The target is an N-acetyltransferase from Oscillospiraceae, or possibly one domain of that enzyme.

Target sequence: MQIREYQPQDLEKTAALWLTSTIKAHPFIPEEYWLRAYREVYHRWLPGAVTLLADVDGEIEGFLSFTAPGEIGALFAGPSCQGKGHGTALLNAAKERFAHLKLSVYAENTRAVGFYEKNGFSLQEERIDEATDQREFVMSWHR

The starting design was a 73-residue minibinder: SEEKVKEFYEFMAEVARAFLDALGNAASPEKRERLKKEFLDILFDFGEDRGLSEEEIEEVKELMEEFFRENGF

Backbone model:
């Protein structure tokens, strides 16, 4: 496994991985919400982010995207890759890059919340995501 | 053009595969129909983004409806 920088030619595979991963991670949100978001993710969000990829022999098996310095907007490992440490490797690369990390995660995504807690993130704030009516945790990590 | 239609269909088919893979188990017939309609709406928008004519987009929509039928939708 190699952690590498996203390049424009990675767009289609990364966006597809985002769609598959986000739907599976969020069974408490209707799938059409993510499908409707796909166009914005494909055309603006993903190209505008700074993204690290977990690359295994030319296959993208996970990614982490920053929407601003130290602000993680997405972190996913592919469904067949869960438990293989790709999420931890991506997060460790983020920790090497910034002394301060911040993210939002849906409270109902208990696996992700547990993952961030295990990796040294602390709850800072709770709020409602108006678009989905779901509770979100704002979590942060400091070196 | 015929090449534009083919390339656009191949792109949309890959998006559809990712979407169907994420759904996994059978959704109700009503949910399947609703999600298919939503997919075809985003297909139209992507076709416009790629500069396809309305006729070319409709051709790809017909191919995608067949794709969905072959996958139980």
């Amino acid at each position: 496994m190699q952690i590498r920088e996203y390049q424009p030619q990675d767009l289609e595979k990364t966006a597809a991985l985002w769609l598959t991963s986000t739907i599976k991670a969020h069974p408490f949100i209707p799938e059409e919400y993510w499908l409707r978001a796909y166009r914005e993710v494909y055309h603006r969000w993903l190209p505008g982010a700074v993204t690290l990829l977990a690359d295994v022999d030319g296959e993208i098996e996970g990614f982490l995207s920053f929407t601003a310095p130290g602000e993680i907007g997405a972190l996913f490992a592919g469904p067949s890759c869960q438990g293989k440490g790709h999420g931890t490797a991506l997060l460790n690369a983020a920790k090497e890059r910034f002394a301060h990390l911040k993210l939002s995660v849906y409270a109902e995504n208990t696996r992700a919340v547990g993952f961030y807690e295990k990796n040294g993130f602390s709850l800072q704030e709770e709020r409602i995501d108006e678009a989905t009516d779901q509770r979100e945790f704002v979590m942060s990590w400091h070196r | 053009s015929e090449e534009k239609v083919k390339e656009f269909y191949e792109f949309m088919a890959e998006v559809a595969r990712a979407f169907l893979d994420a759904l996994g188990n059978a959704a109700s017939p009503e949910k399947r129909e609703r999600l298919k309609k939503e997919f075809l709406d985003i297909l139209f928008d992507f076709g416009e983004d790629r500069g396809l004519s309305e006729e070319e987009i409709e051709e790809v929509k017909e191919l995608m409806e067949e794709f969905f039928r072959e996958n139980g939708f």

Every structure and binding outcome here came from computation, and nothing was measured in an assay.

The site was a largely helical face of the target, where A16, L19, T20, I23, L35, Y38 and Y42 lay among charged residues such as E12, K24, E31, E32, R36 and R39. The binder met it with two helices. Helix 1 placed F11, V15, A18, F19 and A22 against the less polar part. Helix 2 contributed L35, F39, I42 and F46, along with salt bridges from K31, R34, E38 and D49. All changes were made in the binder, each variant starting from the best design so far, called the parent.

## Variant 1: I42W

After I42W, the binder was predicted to bind far more loosely. The isoleucine in helix 2 had rested against target L35, and the variant could not be placed reliably on the target. The much larger indole probably did not fit there.

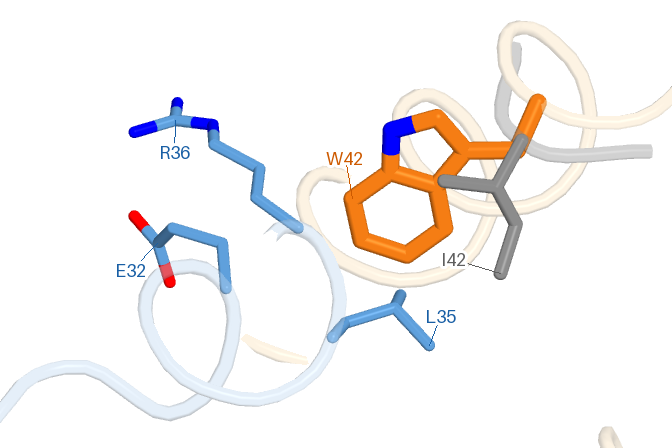
I42W overlaid on the parent's pose near target E32, L35 and R36, with the old side chain gray, the new one orange and target residues blue. In every panel, a dashed line is a polar contact in that particular model; the text goes by what most predictions agree on, which may be fewer bonds.

## Variant 2: R34Y

Predicted affinity after R34Y was greatly reduced. The helix 2 arginine had formed a salt bridge with target E32. Tyrosine lay against E32 and hydrogen-bonded to target R36, while binder K31 gained a bridge to E32 and helix 1 contacts shifted. The new interactions apparently did not make up for the original charge pair.

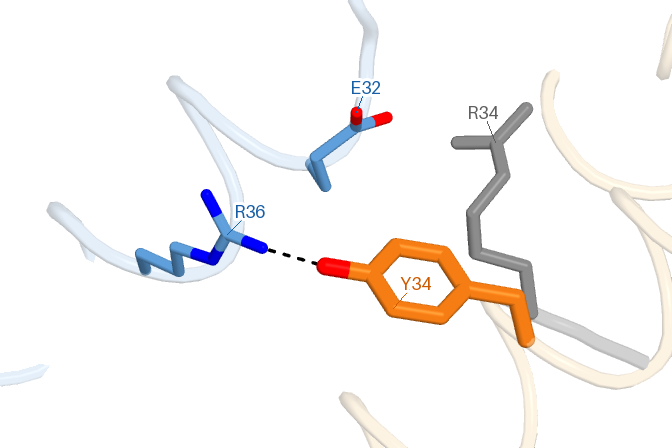
R34Y with target E32 and R36.

## Variant 3: V15W+A18H

Computationally, V15W+A18H bound much less favorably than the parent. In helix 1, V15 had contacted target Y38, and A18 had sat against target A16 with a backbone hydrogen bond to target T20. No dependable pose remained. Two added rings may have crowded this close approach, though their effects were not separated.

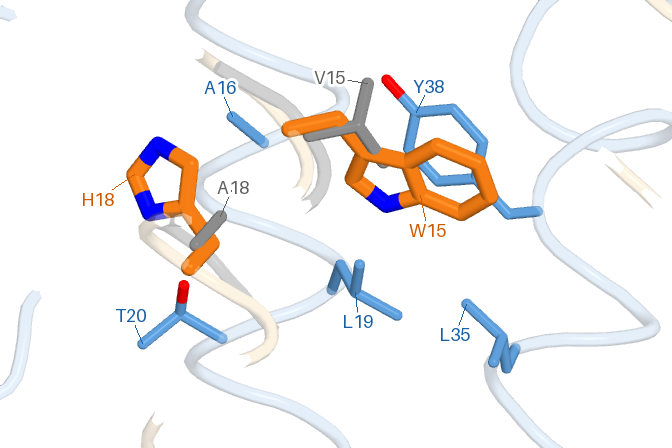
V15W+A18H overlaid on the parent's pose near target A16, L19, T20, L35 and Y38.

## Variant 4: R34M+D49Y

The R34M+D49Y variant underperformed the parent by a wide margin in the predictions. It gave up R34's bridge to target E32, as well as D49's bridge to target R39 and hydrogen bond to target H43. Its placement was uncertain, plausibly because helix 2 had lost charges that complemented the target.

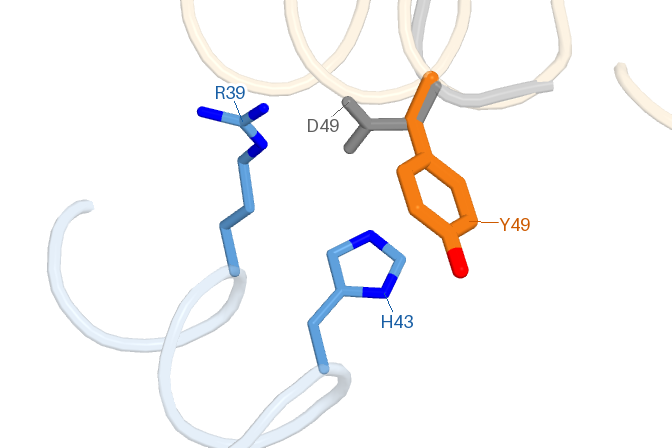
D49Y overlaid on the parent's pose near target R39 and H43.

## Variant 5: D21Q+D45A

D21Q+D45A seemed to enhance predicted affinity. In helix 1, a salt bridge to target K24 gave way to glutamine resting on target T20. In helix 2, alanine kept the aspartate's contact with target R39. Burying a carboxylate is costly, so neutral residues may have suited these spots, but neither change was tried alone. This variant became the parent.

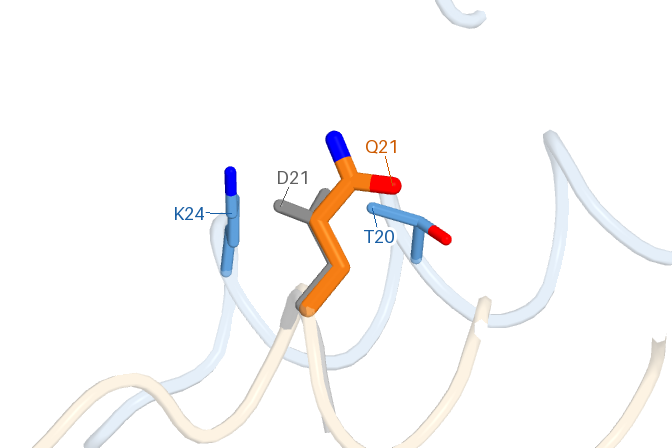
D21Q with target T20 and K24.

## Variant 6: L23S+I42V

After L23S+I42V, the binder was expected to bind about as before. Serine in helix 1 only grazed target E31, which the leucine had lain against, and valine kept the contact with target L35. Binder F19 now reached target E31, and binder A22 reached target K24. The smaller pair was tolerated but not carried forward.

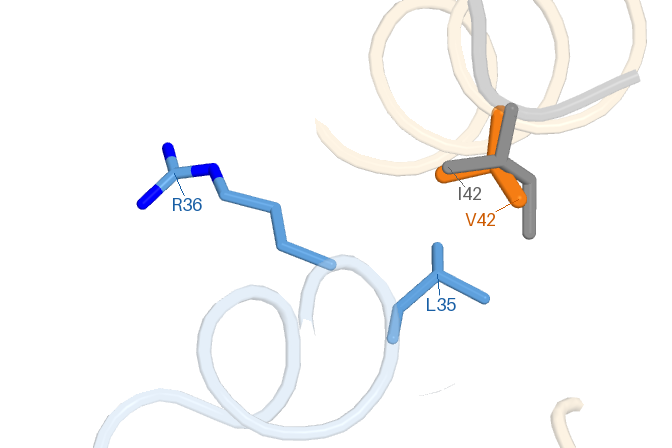
I42V with target L35 and R36.

## Variant 7: A22S

Computed affinity after A22S was essentially unchanged. Serine sat against target T20 and I23 just as alanine had, suggesting room for a hydroxyl but no benefit from it. The parent kept A22.

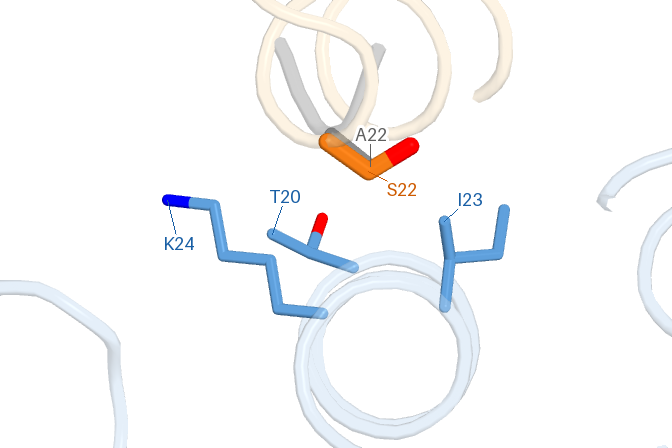
A22S with target T20, I23 and K24.

## Variant 8: Q21N+F46Y

In the model, Q21N+F46Y compared very unfavorably with the parent, and no trustworthy pose emerged. Q21 had touched target T20, while F46 in helix 2 had nestled among target Y38, R39, Y42 and H43. A hydroxyl on so enclosed a ring could be hard to accommodate, although the shorter amide at 21 may also have mattered.

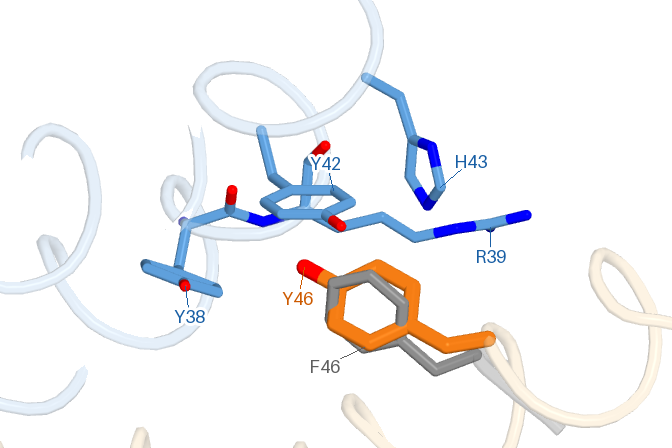
F46Y with target Y38, R39, Y42 and H43.

## Variant 9: A22I+L23M

With A22I+L23M, the computed result fell far short of the parent's. Isoleucine contacted target I23 and E31 rather than T20 and I23, and methionine, unlike the leucine, held no lasting contact. Binder A18 lost target A16 and its hydrogen bond to T20, and binder F19 lost target I23. This suggested that helix 1 had been pushed away, perhaps by the branched residue at 22.

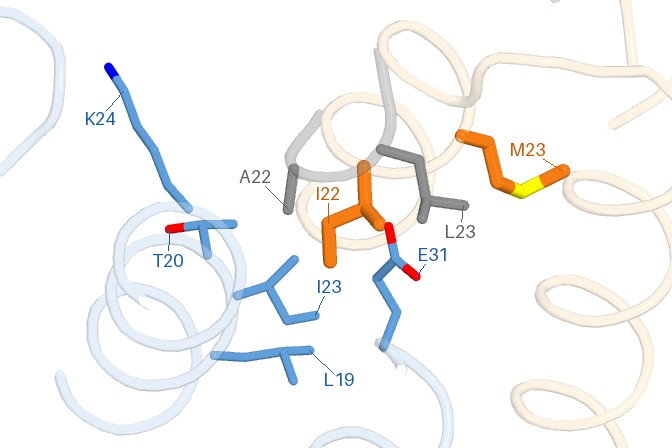
A22I+L23M with target L19, T20, I23, K24 and E31.

## Variant 10: L35A

L35A appeared to diminish modelled affinity sharply. The binder's helix 2 leucine had lain against target E32, whereas alanine only brushed target E32 and L35. The backbone hydrogen bond from binder A18 to target T20 also disappeared, so the leucine's bulk may have helped seat both helices.

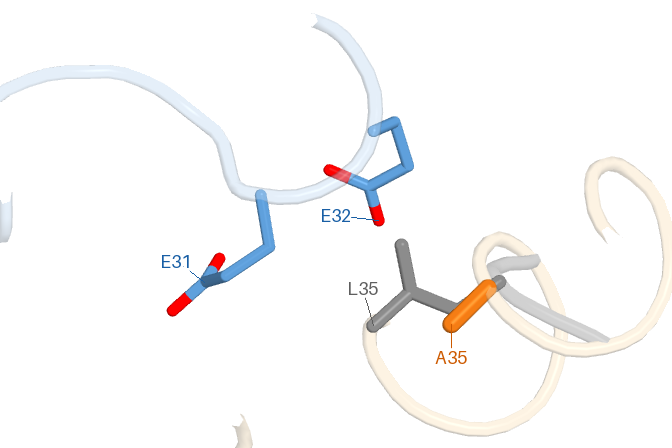
Binder L35A with target E31 and E32.

## Variant 11: F11N

After F11N, binding was predicted to be much looser. In the parent, this helix 1 ring lay against target E12 and Y42. Asparagine left the binder without a reliable position, probably because a small amide could not replace the aromatic surface.

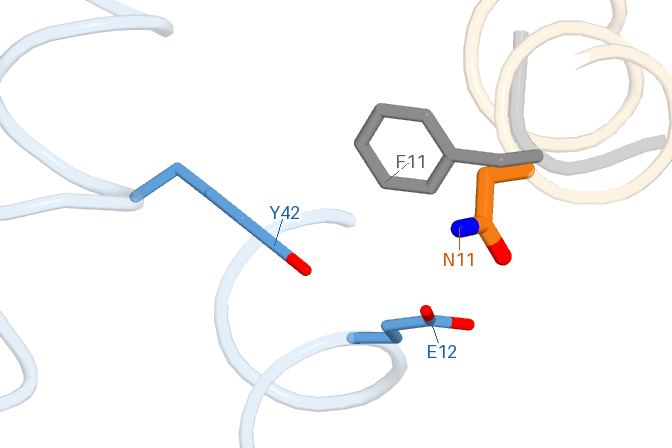
F11N overlaid on the parent's pose near target E12 and Y42.

## Variant 12: L23E

Expected affinity after L23E dropped steeply. The change put a negative charge beside target E31, where leucine had made a neutral contact. Helix 1 rearranged: binder F11 moved from target E12 and Y42 to A16, L19 and Y38, and binder V15 lost target Y38. Since serine had been tolerated in variant 6, repulsion was a likelier cause than the missing leucine.

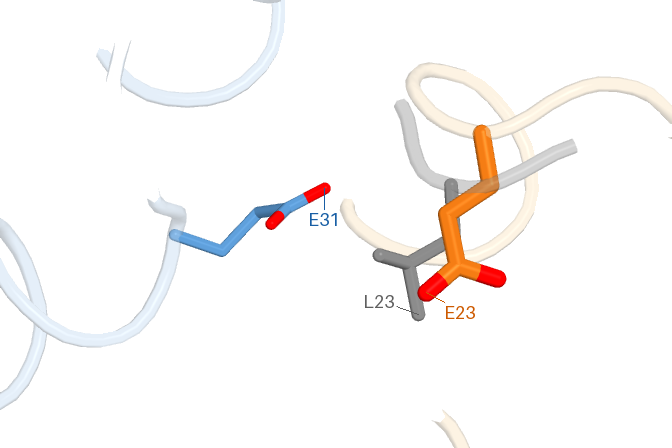
L23E near target E31, with the parent overlaid on the variant's pose.

## Variant 13: F11A+F46Y

Computationally, F11A+F46Y bound far less favorably than the parent and yielded no credible complex. Both phenylalanines had contacted target Y42, and one was now stripped of its ring while the other gained a hydroxyl. Variant 11 suggested that losing F11 could suffice, leaving the effect of F46Y unresolved.

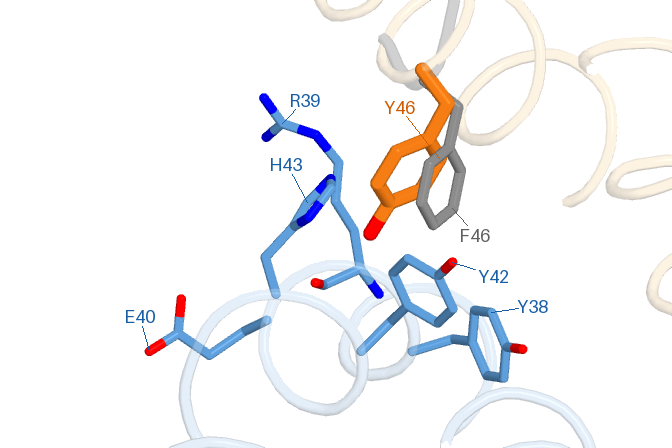
F46Y overlaid on the parent's pose near target Y38, R39, Y42 and H43.

## Variant 14: F11Y+A22D

The F11Y+A22D variant was predicted to perform far below the parent, and its pose was uncertain. It added a hydroxyl to the ring beside target E12 and Y42, and a charge where alanine had met target T20 and I23. Either polar group could have been costly to bury.

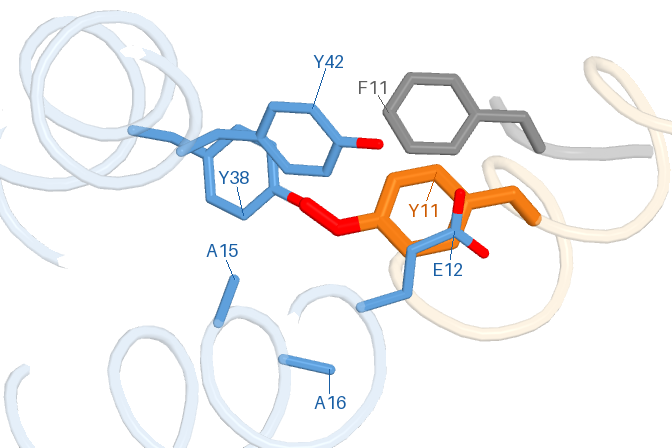
F11Y with target E12, A15, A16, Y38 and Y42.

## Variant 15: A22G

A22G seemed to strengthen predicted binding. Glycine only skimmed target T20, I23 and K24, where alanine had rested on T20 and I23. Binder F19 gained contact with target E31, and binder E14 came near the like charge of target E12. Removing the methyl may have let helix 1 settle better, though the contacts did not clearly explain the gain. This variant became the parent.

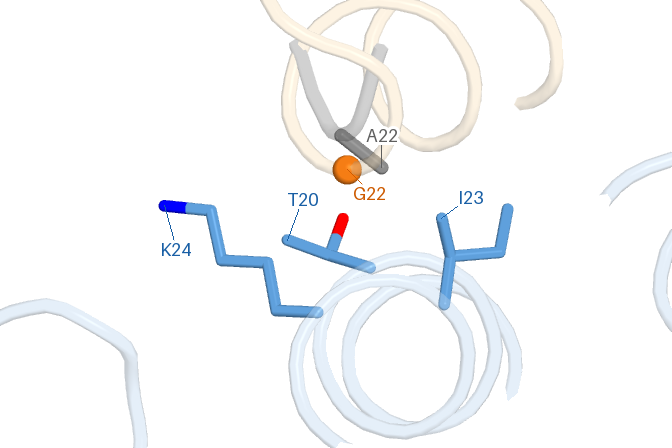
A22G with target T20, I23 and K24.

## Variant 16: A18L+I42M

After A18L+I42M, the binder was expected to bind much more weakly. Leucine touched target A16 and T20 but lacked the backbone hydrogen bond to T20, while methionine still met target L35. Binder F11 lost target E12, and binder Q21 lost target T20. Bulk at 18 may have lifted helix 1, though the methionine could have contributed.

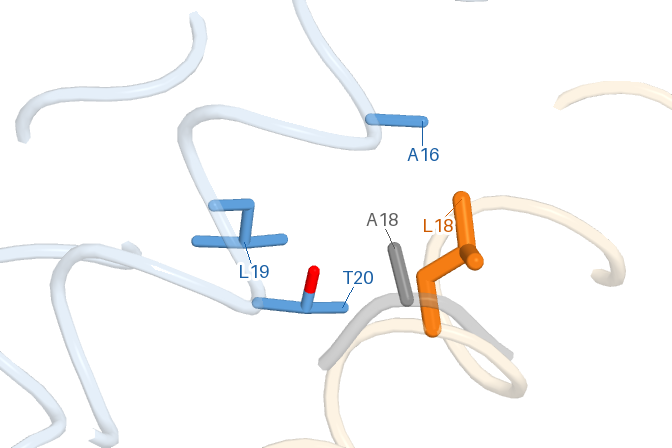
A18L with target A16, L19 and T20.

## Variant 17: A18H

Modelled affinity after A18H was reduced. Histidine kept both the contact with target A16 and the backbone hydrogen bond to target T20. However, binder F19 lost target E31 and binder E14 moved away from target E12, reversing the shifts seen with A22G. The larger side chain probably disturbed how helix 1 sat.

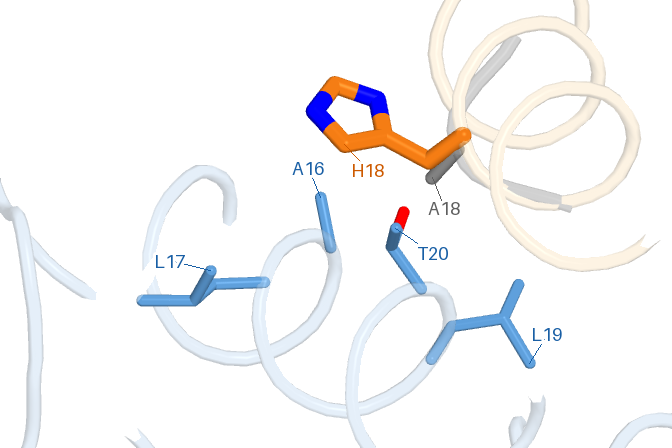
A18H with target A16, L17, L19 and T20.

## Variant 18: F19D

In the computed comparison, F19D bound far less favorably than the parent. This helix 1 ring had spanned target I23, E31 and L35, and without it no reliable pose was found. Aspartate likely both removed nonpolar packing and brought a like charge toward E31.

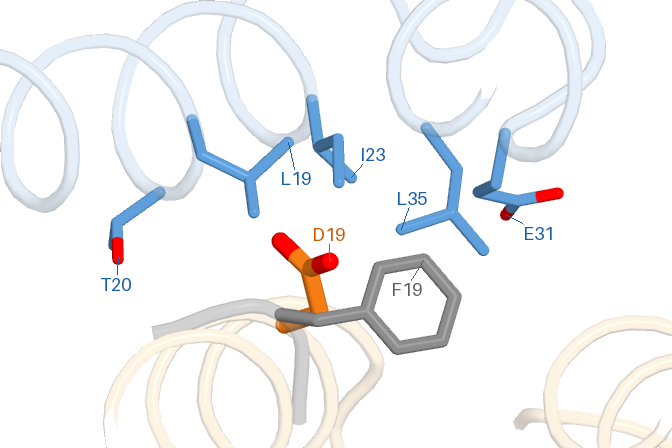
F19D overlaid on the parent's pose near target L19, T20, I23, E31 and L35.

## What the target wants

The best design was variant 15, carrying D21Q+A22G+D45A. It had a confidently modelled interface and was predicted to bind far better than the start.

Final sequence: SEEKVKEFYEFMAEVARAFLQGLGNAASPEKRERLKKEFLDILFAFGEDRGLSEEEIEEVKELMEEFFRENGF

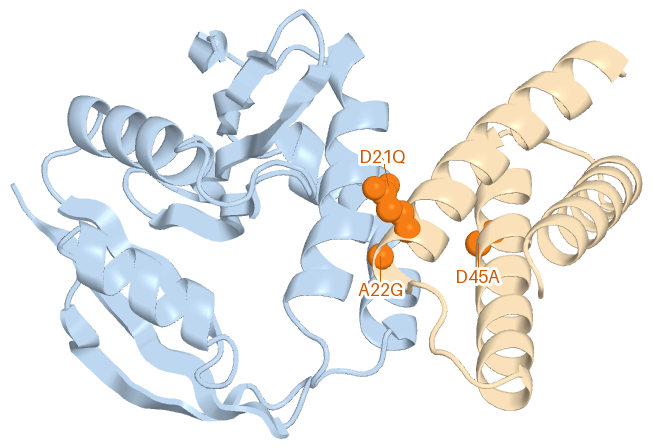
The final complex, with the target pale blue, the binder pale orange and side chains that differ from the start as orange spheres.

The predictions favored keeping the binder's large nonpolar residues: F11 against target Y42, F19 across target I23 and L35, and L35 beside target E31 and E32. F46, among target Y38, R39, Y42 and H43, also looked worth keeping, though it was never changed alone. Binder position 42 suited isoleucine, or valine alongside L23S, but not tryptophan.

Where helix 1 passed target A16, T20 and I23, the predictions favored small side chains: alanine at binder position 18 and glycine at 22, with alanine or serine at 22 behind it. Bulk at either position appeared only in variants that fared worse.

Among the charges, the predictions favored binder R34 against target E32 and, less certainly, binder D49 against target R39 and H43. Not every salt bridge was needed, since neutral Q21 and A45 together outdid the original aspartates. The changes to avoid were acids facing target E31, loss of the large nonpolar side chains, and added bulk where the binder already lay close to the target.